The target is an HPr-rel-A system PqqD family protein from Acidovorax.

Target sequence: MRAVSADAAPAQPVPAGRWHCPRREDYLLQLWPDGAVVYDYASGDIHALSPVAGELLQQVLAAPQSCSESLALALLGEPPTAHDVRRVDKLLQDFESLGFIEPCSA

Starting binder, the first template: HKLKINRKILARAIFVLLLLLDPEAQGLEPPDTEKEAKEALEKTGKFKIISIKEEELSEDMVRLTMRILEKKRGRINRIIMYANEDGEYTIN

The two are predicted to dock like this:
């Protein structure tokens, strides 16, 4: 007997696709155990980041075309929970709003 | 509710900017405090701190913006820092 469950898949939010930094040569990232800074050569701005945000940005710069789940795994060193993935995705959206990264096409 | 800008990271940001914009700063000892970093920057005679502004963006977030004039080029560089409830830097 097949259990009848709703096989209609409503459009569910799926974690964002992959991220990249098209202007990565314009940035200088410096990390310390208790924080980070990123300098933008084009604007002359320096942004201070938390340790977690700094490590995340470093991962995106080192591993282009990564998704929120793989970045969360890299950041945590263990399988992330759905909550972890959403928190990482939130930080990535913050980076996007500052222009550090962009979603990859498709 | 104790929102604090991390003054050690601010000092480091000022020093990074100094090293990037003034090659003659090579060899200076890294400053340990915001005061020392500002003094090191101003002692060069090449920069002027125009403004330091701390804004409460929400109940949970403060932003510091420091504007630094590079005198020869007339360029204004900015240091932008956020602090939230746990000292995390979030961008909103």
């Amino acid at each position: 007997m097949r259990a009848v469950s709703a096989d209609a898949a409503p459009a569910q939010p799926v974690p964002a696709g992959r991220w990249h930094c098209p202007r990565r040569e314009d940035y200088l990232l410096q990390l310390w155990p208790d924080g980070a800074v990123v300098y933008d050569y084009a604007s002359g701005d320096i942004h201070a980041l938390s340790p977690v945000a700094g490590e995340l940005l470093q991962q995106v710069l080192a591993a282009p075309q990564s998704c929120s789940e793989s970045l969360a795994l890299a950041l945590l060193g263990e399988p992330p929970t759905a909550h972890d993935v959403r928190r990482v995705d939130k930080l990535l959206q913050d980076f996007e709003s500052l222009g550090f990264i962009e979603p990859c096409s498709a | 509710h104790k929102l604090k800008i991390n003054r050690k990271i601010l000092a480091r940001a000022i020093f990074v900017l100094l090293l990037l914009l003034d090659p003659e700063a090579q060899g200076l000892e890294p400053p340990d405090t915001e005061k020392e970093a500002k003094e090191a920057l101003e002692k060069t005679g090449k920069f002027k701190i125009i403004s330091i502004k701390e804004e409460e963006l929400s109940e949970d977030m403060v932003r510091l913006t420091m504007r630094i004039l590079e005198k020869k080029r007339g360029r204004i560089n900015r240091i932008i820092m956020y602090a939230n409830e746990d000292g995390e830097y979030t961008i909103n």

Every structure and binding outcome here is computed rather than measured.

Do R to N at position 12 and R to Y at position 78 make a worse binder? The former arginine, in the first helix, touches target W32 and salt-bridges D34; the latter, in the third strand, salt-bridges D45. Yes, predicted binding is worse. No reliable pose emerges, perhaps because both charge pairs are gone.

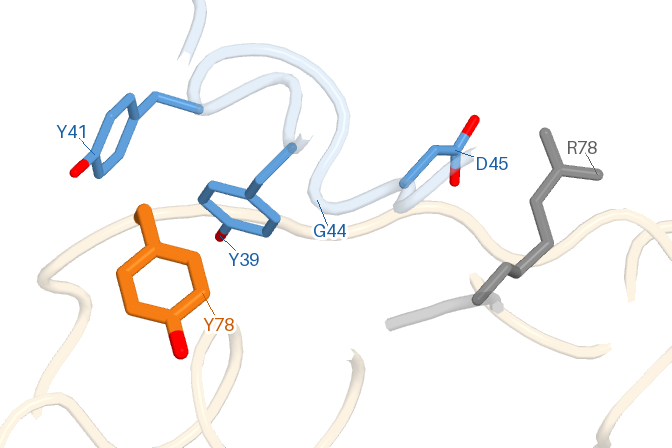
R to Y at position 78, overlaid on the template's pose (old side chain gray, new orange), with target Y39, Y41 and D45 in blue. These views use one predicted model apiece and draw its polar contacts as dashes; the text follows the consensus of the predictions, so the two can differ.

Is binding gained with R to I at position 78, Y to L at 89 and T to K at 90? R78 pairs with target D45, loop residue Y89 touches A48, L49 and S50, and T90 has no steady partner. No, predicted binding falls sharply. Without a dependable pose, losing R78 is only a suspected cause.

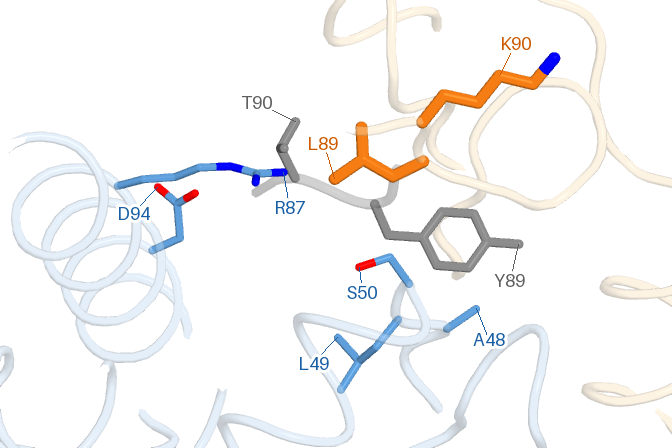
Y to L at position 89 and T to K at 90, overlaid near target L49 and S50.

Do V to L at position 16 and L to Y at 20 cost affinity? V16 grazes target W32, V37 and I46, while L20 rests on L28, Y39 and Y41. Yes, modelled affinity drops. The binder shifts: L16 meets target Q30 and V37, but Y20 keeps only L28, suggesting too much bulk.

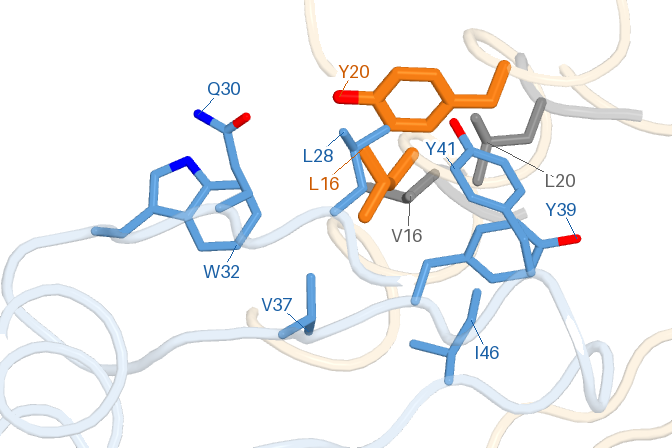
V to L at position 16 and L to Y at 20, near target L28, V37 and Y39.

Do I to M at position 9 and R to V at 12 weaken or strengthen the grip? I9 touches target D34 and G35, and R12 engages W32 and D34. They strengthen the predicted grip, making this design the template. The longer M9 also reaches target A36 and A48, V12 keeps W32, and binder K8 takes over the D34 salt bridge, probably compensating for the arginine.

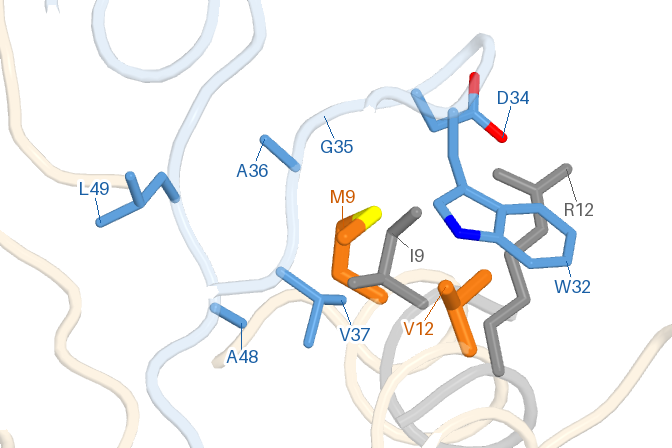
I to M at position 9 and R to V at 12, near target W32, D34 and A48.

Does the binder hold as well with N to D at position 6 and K to L at 8? N6 brushes target D34, K8's salt-bridge partner. No, it is expected to hold less well. L8 only grazes D34, and the added negative charge probably suits this acidic spot poorly.

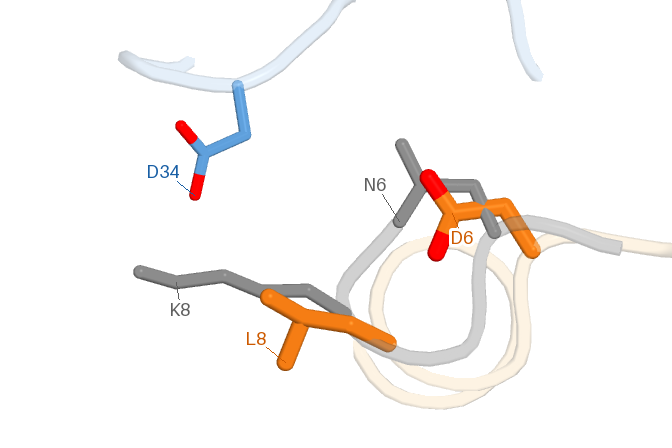
N to D at position 6 and K to L at 8, near target D34.

Are F to A at position 15 and I to V at 91 beneficial, detrimental or neutral? F15 lies against target W32, and I91 against target L91, D94 and L98. Strongly detrimental, by prediction. A15 loses the tryptophan and V91 both leucines, so the smaller residues probably bury less hydrophobic surface.

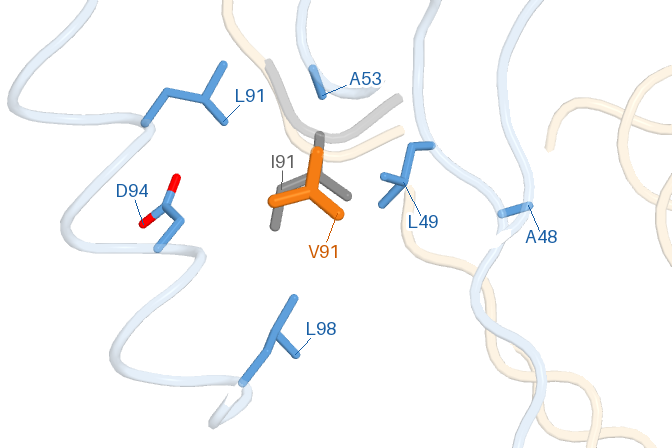
I to V at position 91, near target L91, D94 and L98.

Is binding worse after M to I at position 9, E to F at 88 and Y to L at 89? M9 covers target D34 through A36 and A48, E88 skims S50 and V52, and Y89 contacts V52, L75, R87 and V88. Yes, predicted binding is far worse. The pose moves, I9 disengages, and F88 and L89 merely brush target S50, suggesting that both patches loosen.

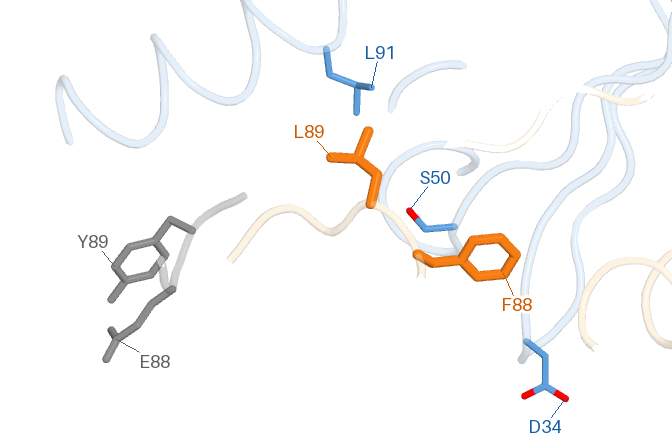
E to F at position 88 and Y to L at 89, near target S50, with the template overlaid on the new pose.

Does a design with P to E at position 30, R to M at 75, I to H at 91 and N to T at 92 gain binding? P30 touches target W32 and I91 the target's leucines; R75 hydrogen-bonds the backbone of Y41 and A42, and N92 that of A48. No, the computed loss is large. M75, H91 and T92 all lose their partners, and E30 approaches target D34, which probably repels it.

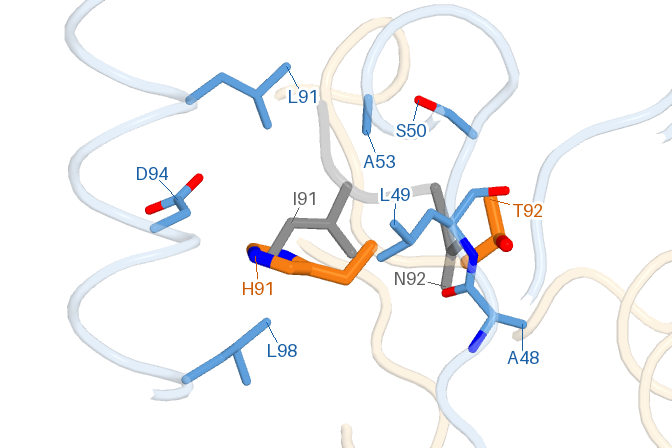
I to H at position 91 and N to T at 92, near target A48 and L98.

Is affinity lost with N to A at position 77, I to M at 79 and I to F at 91? N77 grazes target Y39 and G44, I79 grazes I46, and I91 meets the leucines. Yes, predicted affinity plummets. No trustworthy pose shows why, though phenylalanine may be too bulky.

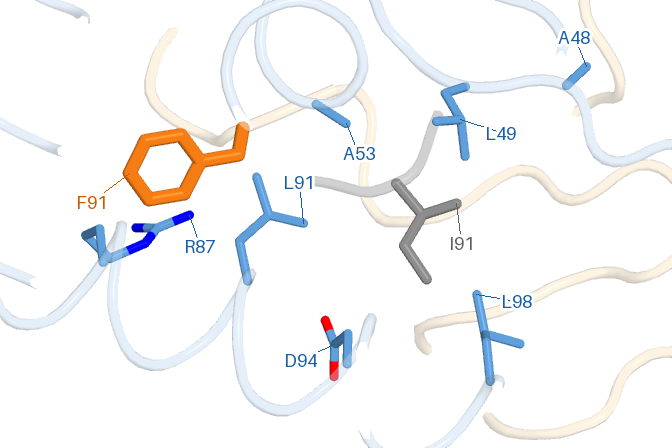
I to F at position 91, overlaid near target L91 and L98.

How does the grip respond to F to M at position 15, I to V at 79, Y to M at 89 and T to Q at 90? The old residues meet target W32, I46 (lightly), the V52 patch and the S50 backbone, respectively. The modelled grip weakens. V79 and M89 pack against their sites, so the lost W32 contact and S50 hydrogen bond are likelier causes.

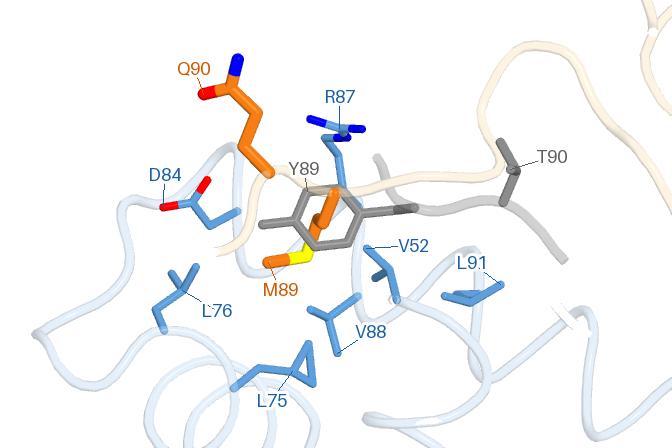
Y to M at position 89 and T to Q at 90, near target V52, L76 and R87.

Does the hold survive L to A at position 20, K to I at 38, T to I at 65 and T to S at 90? L20 touches target L28 and Y39, T90 bonds to S50, and the others lack steady partners. No, the predicted hold is much weaker. The pose is uncertain, leaving the cause unexplained.

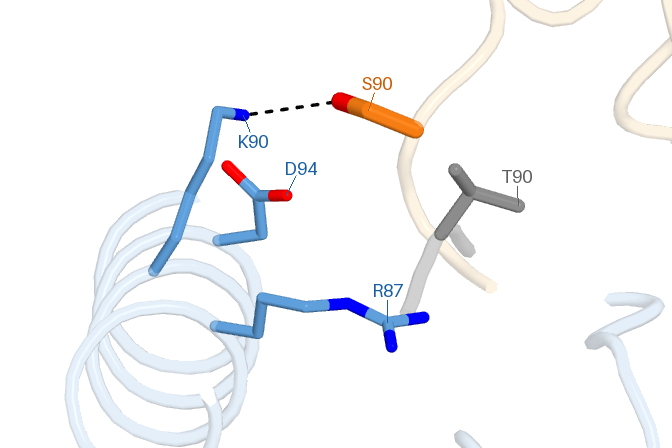
T to S at position 90, near target R87, K90 and D94.

Do A to R at position 13, N to E at 77 and I to V at 80 help or harm? A13 skims target V37 and I46, N77 skims Y39 and G44, and I80 lies on D45 and H47. They greatly harm predicted binding. No pose is convincing, but arginine plausibly crowds a hydrophobic spot.

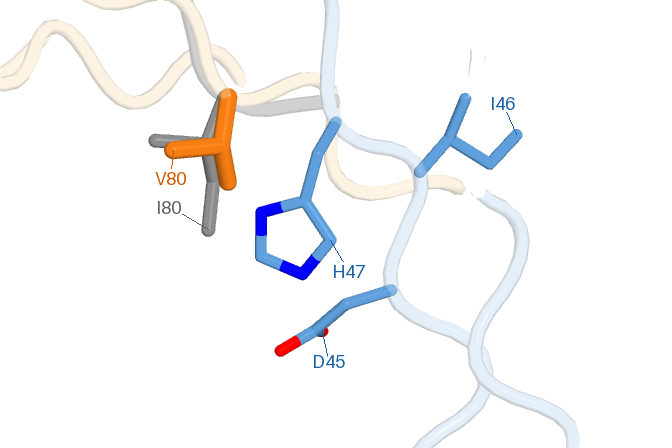
I to V at position 80, near target D45 and H47.

Is the binder worse with L to M at position 17, R to K at 75 and E to Q at 88? L17 touches target I46, R75 bonds to Y41 and A42, and E88 brushes S50 and V52. Yes, far worse in the model. M17 keeps I46 and Q88 disengages, while K75 loses the backbone hydrogen bonds, which may need arginine's broad guanidinium group.

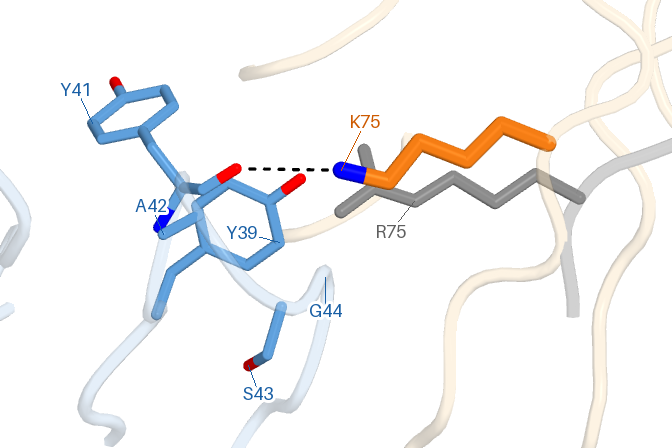
R to K at position 75, near target Y41 and A42.

Is there a gain from K to Y at position 8, I to Y at 80, E to L at 88 and T to F at 90? K8 salt-bridges target D34, I80 touches D45 and H47, E88 brushes S50, and T90 bonds to it. No, computed binding declines. Y80 keeps its contacts and L88 and F90 reach target V52, but that apparently cannot offset the lost salt bridge and hydrogen bond.

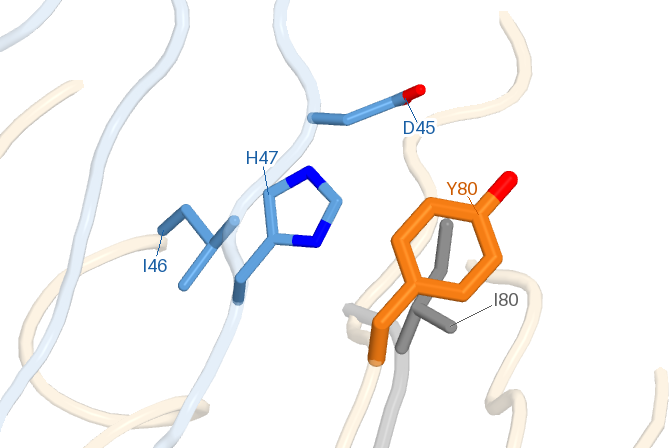
I to Y at position 80, near target D45 and H47.

Does affinity fall with M to I at position 9, V to L at 12, R to K at 75 and Y to L at 89? The old residues engage target G35, W32, Y41 and V52, respectively, among others. Yes, predicted affinity falls steeply. I9, L12 and L89 all find packing partners, but K75 again misses the hydrogen bonds, a likely contributor.

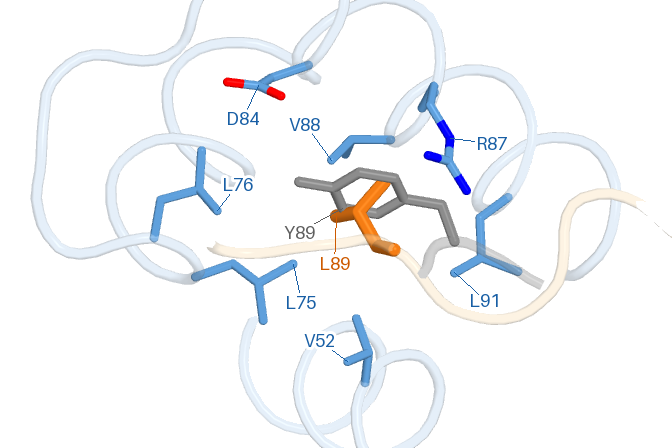
Y to L at position 89, near target V52, L75 and R87.

Do N to H at position 77, Y to L at 89 and I to L at 91 loosen or tighten the grip? N77 grazes target Y39 and G44, Y89 covers the V52 patch, and I91 meets target L91, D94 and L98. They tighten the modelled grip, and this design becomes the template. H77 hydrogen-bonds the target G44 backbone and binder L91 adds target F95, perhaps outweighing the reduced reach of L89.

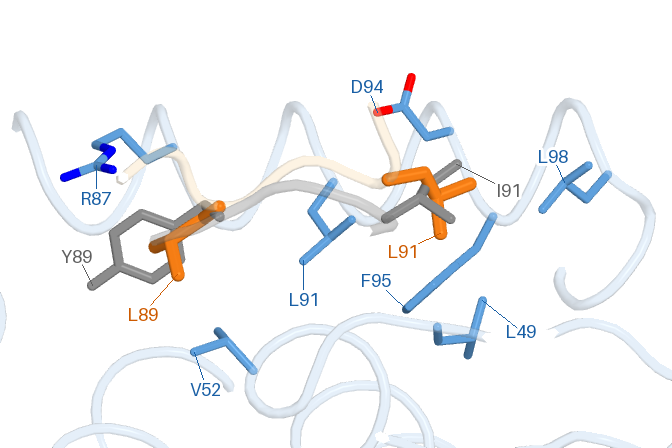
Y to L at position 89 and I to L at 91, near target V52, F95 and L98.

Does the binder hold as well after V to R at position 12, L to A at 20, H to N at 77 and L to Y at 89? V12 touches target W32, L20 meets L28 and Y39, H77 bonds to G44, and L89 meets V52 and R87. Yes, it is predicted to hold even better, and becomes the template. R12 salt-bridges target D34, A20 touches Y39 and Y41, N77 hydrogen-bonds Y39, and Y89 meets L49. Binder A13 and V16 gain contacts, suggesting a better-seated helix, though no single mutation can be credited.

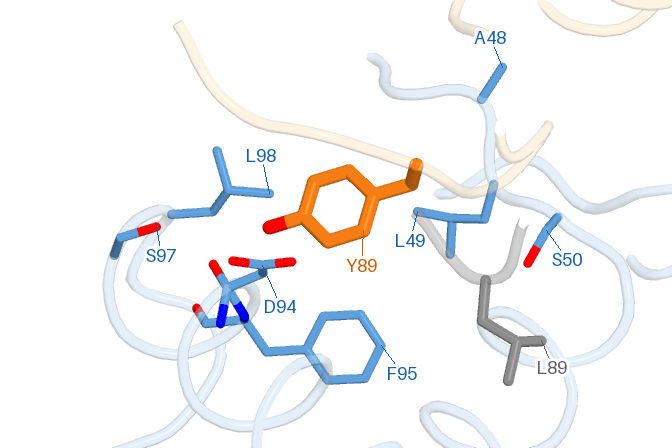
L to Y at position 89, near target L49, with the template overlaid on the new pose.

Are A to F at position 13, V to A at 16 and A to L at 20 beneficial, detrimental or neutral? A13 touches target V37, V16 spans L28, Q30, W32 and V37, and A20 meets Y39 and Y41. The prediction is severely detrimental. No reliable pose remains, possibly because the resized side chains spoil the helix's fit.

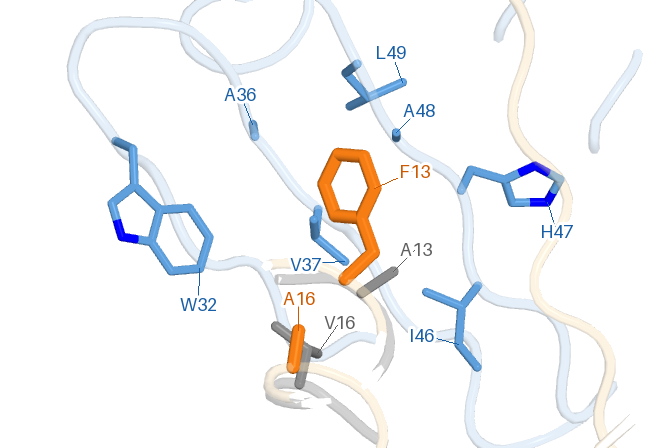
A to F at position 13 and V to A at 16, overlaid near target W32, V37 and I46.

The best design is the last template, predicted to bind far better than the start. Its net mutations are I to M at position 9, L to A at 20 and I to L at 91.

Final binder: HKLKINRKMLARAIFVLLLALDPEAQGLEPPDTEKEAKEALEKTGKFKIISIKEEELSEDMVRLTMRILEKKRGRINRIIMYANEDGEYTLN

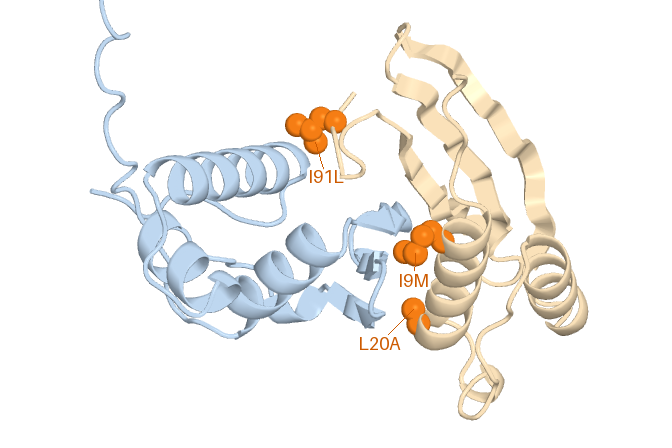
The final complex, with the target pale blue, the binder pale orange and side chains that differ from the start as orange spheres.

The predictions favor a largely hydrophobic binder helix: M9 on target G35 and A36, F15 and V16 around W32, L17 on Y39 and I46, and small residues at positions 13 and 20. A positive side chain at position 8 or 12 complements target D34.

They also favor a binder strand paired with the backbone of target G44 and I46, with R75 hydrogen-bonding Y41 and A42 and R78 salt-bridging D45. Beyond it, leucine at binder position 91 suits the target helix around L98. They disfavor designs that remove those strand arginines, put acids near target D34, crowd the helix face, or make position 91 smaller, polar or aromatic, although each of these changes comes with other mutations.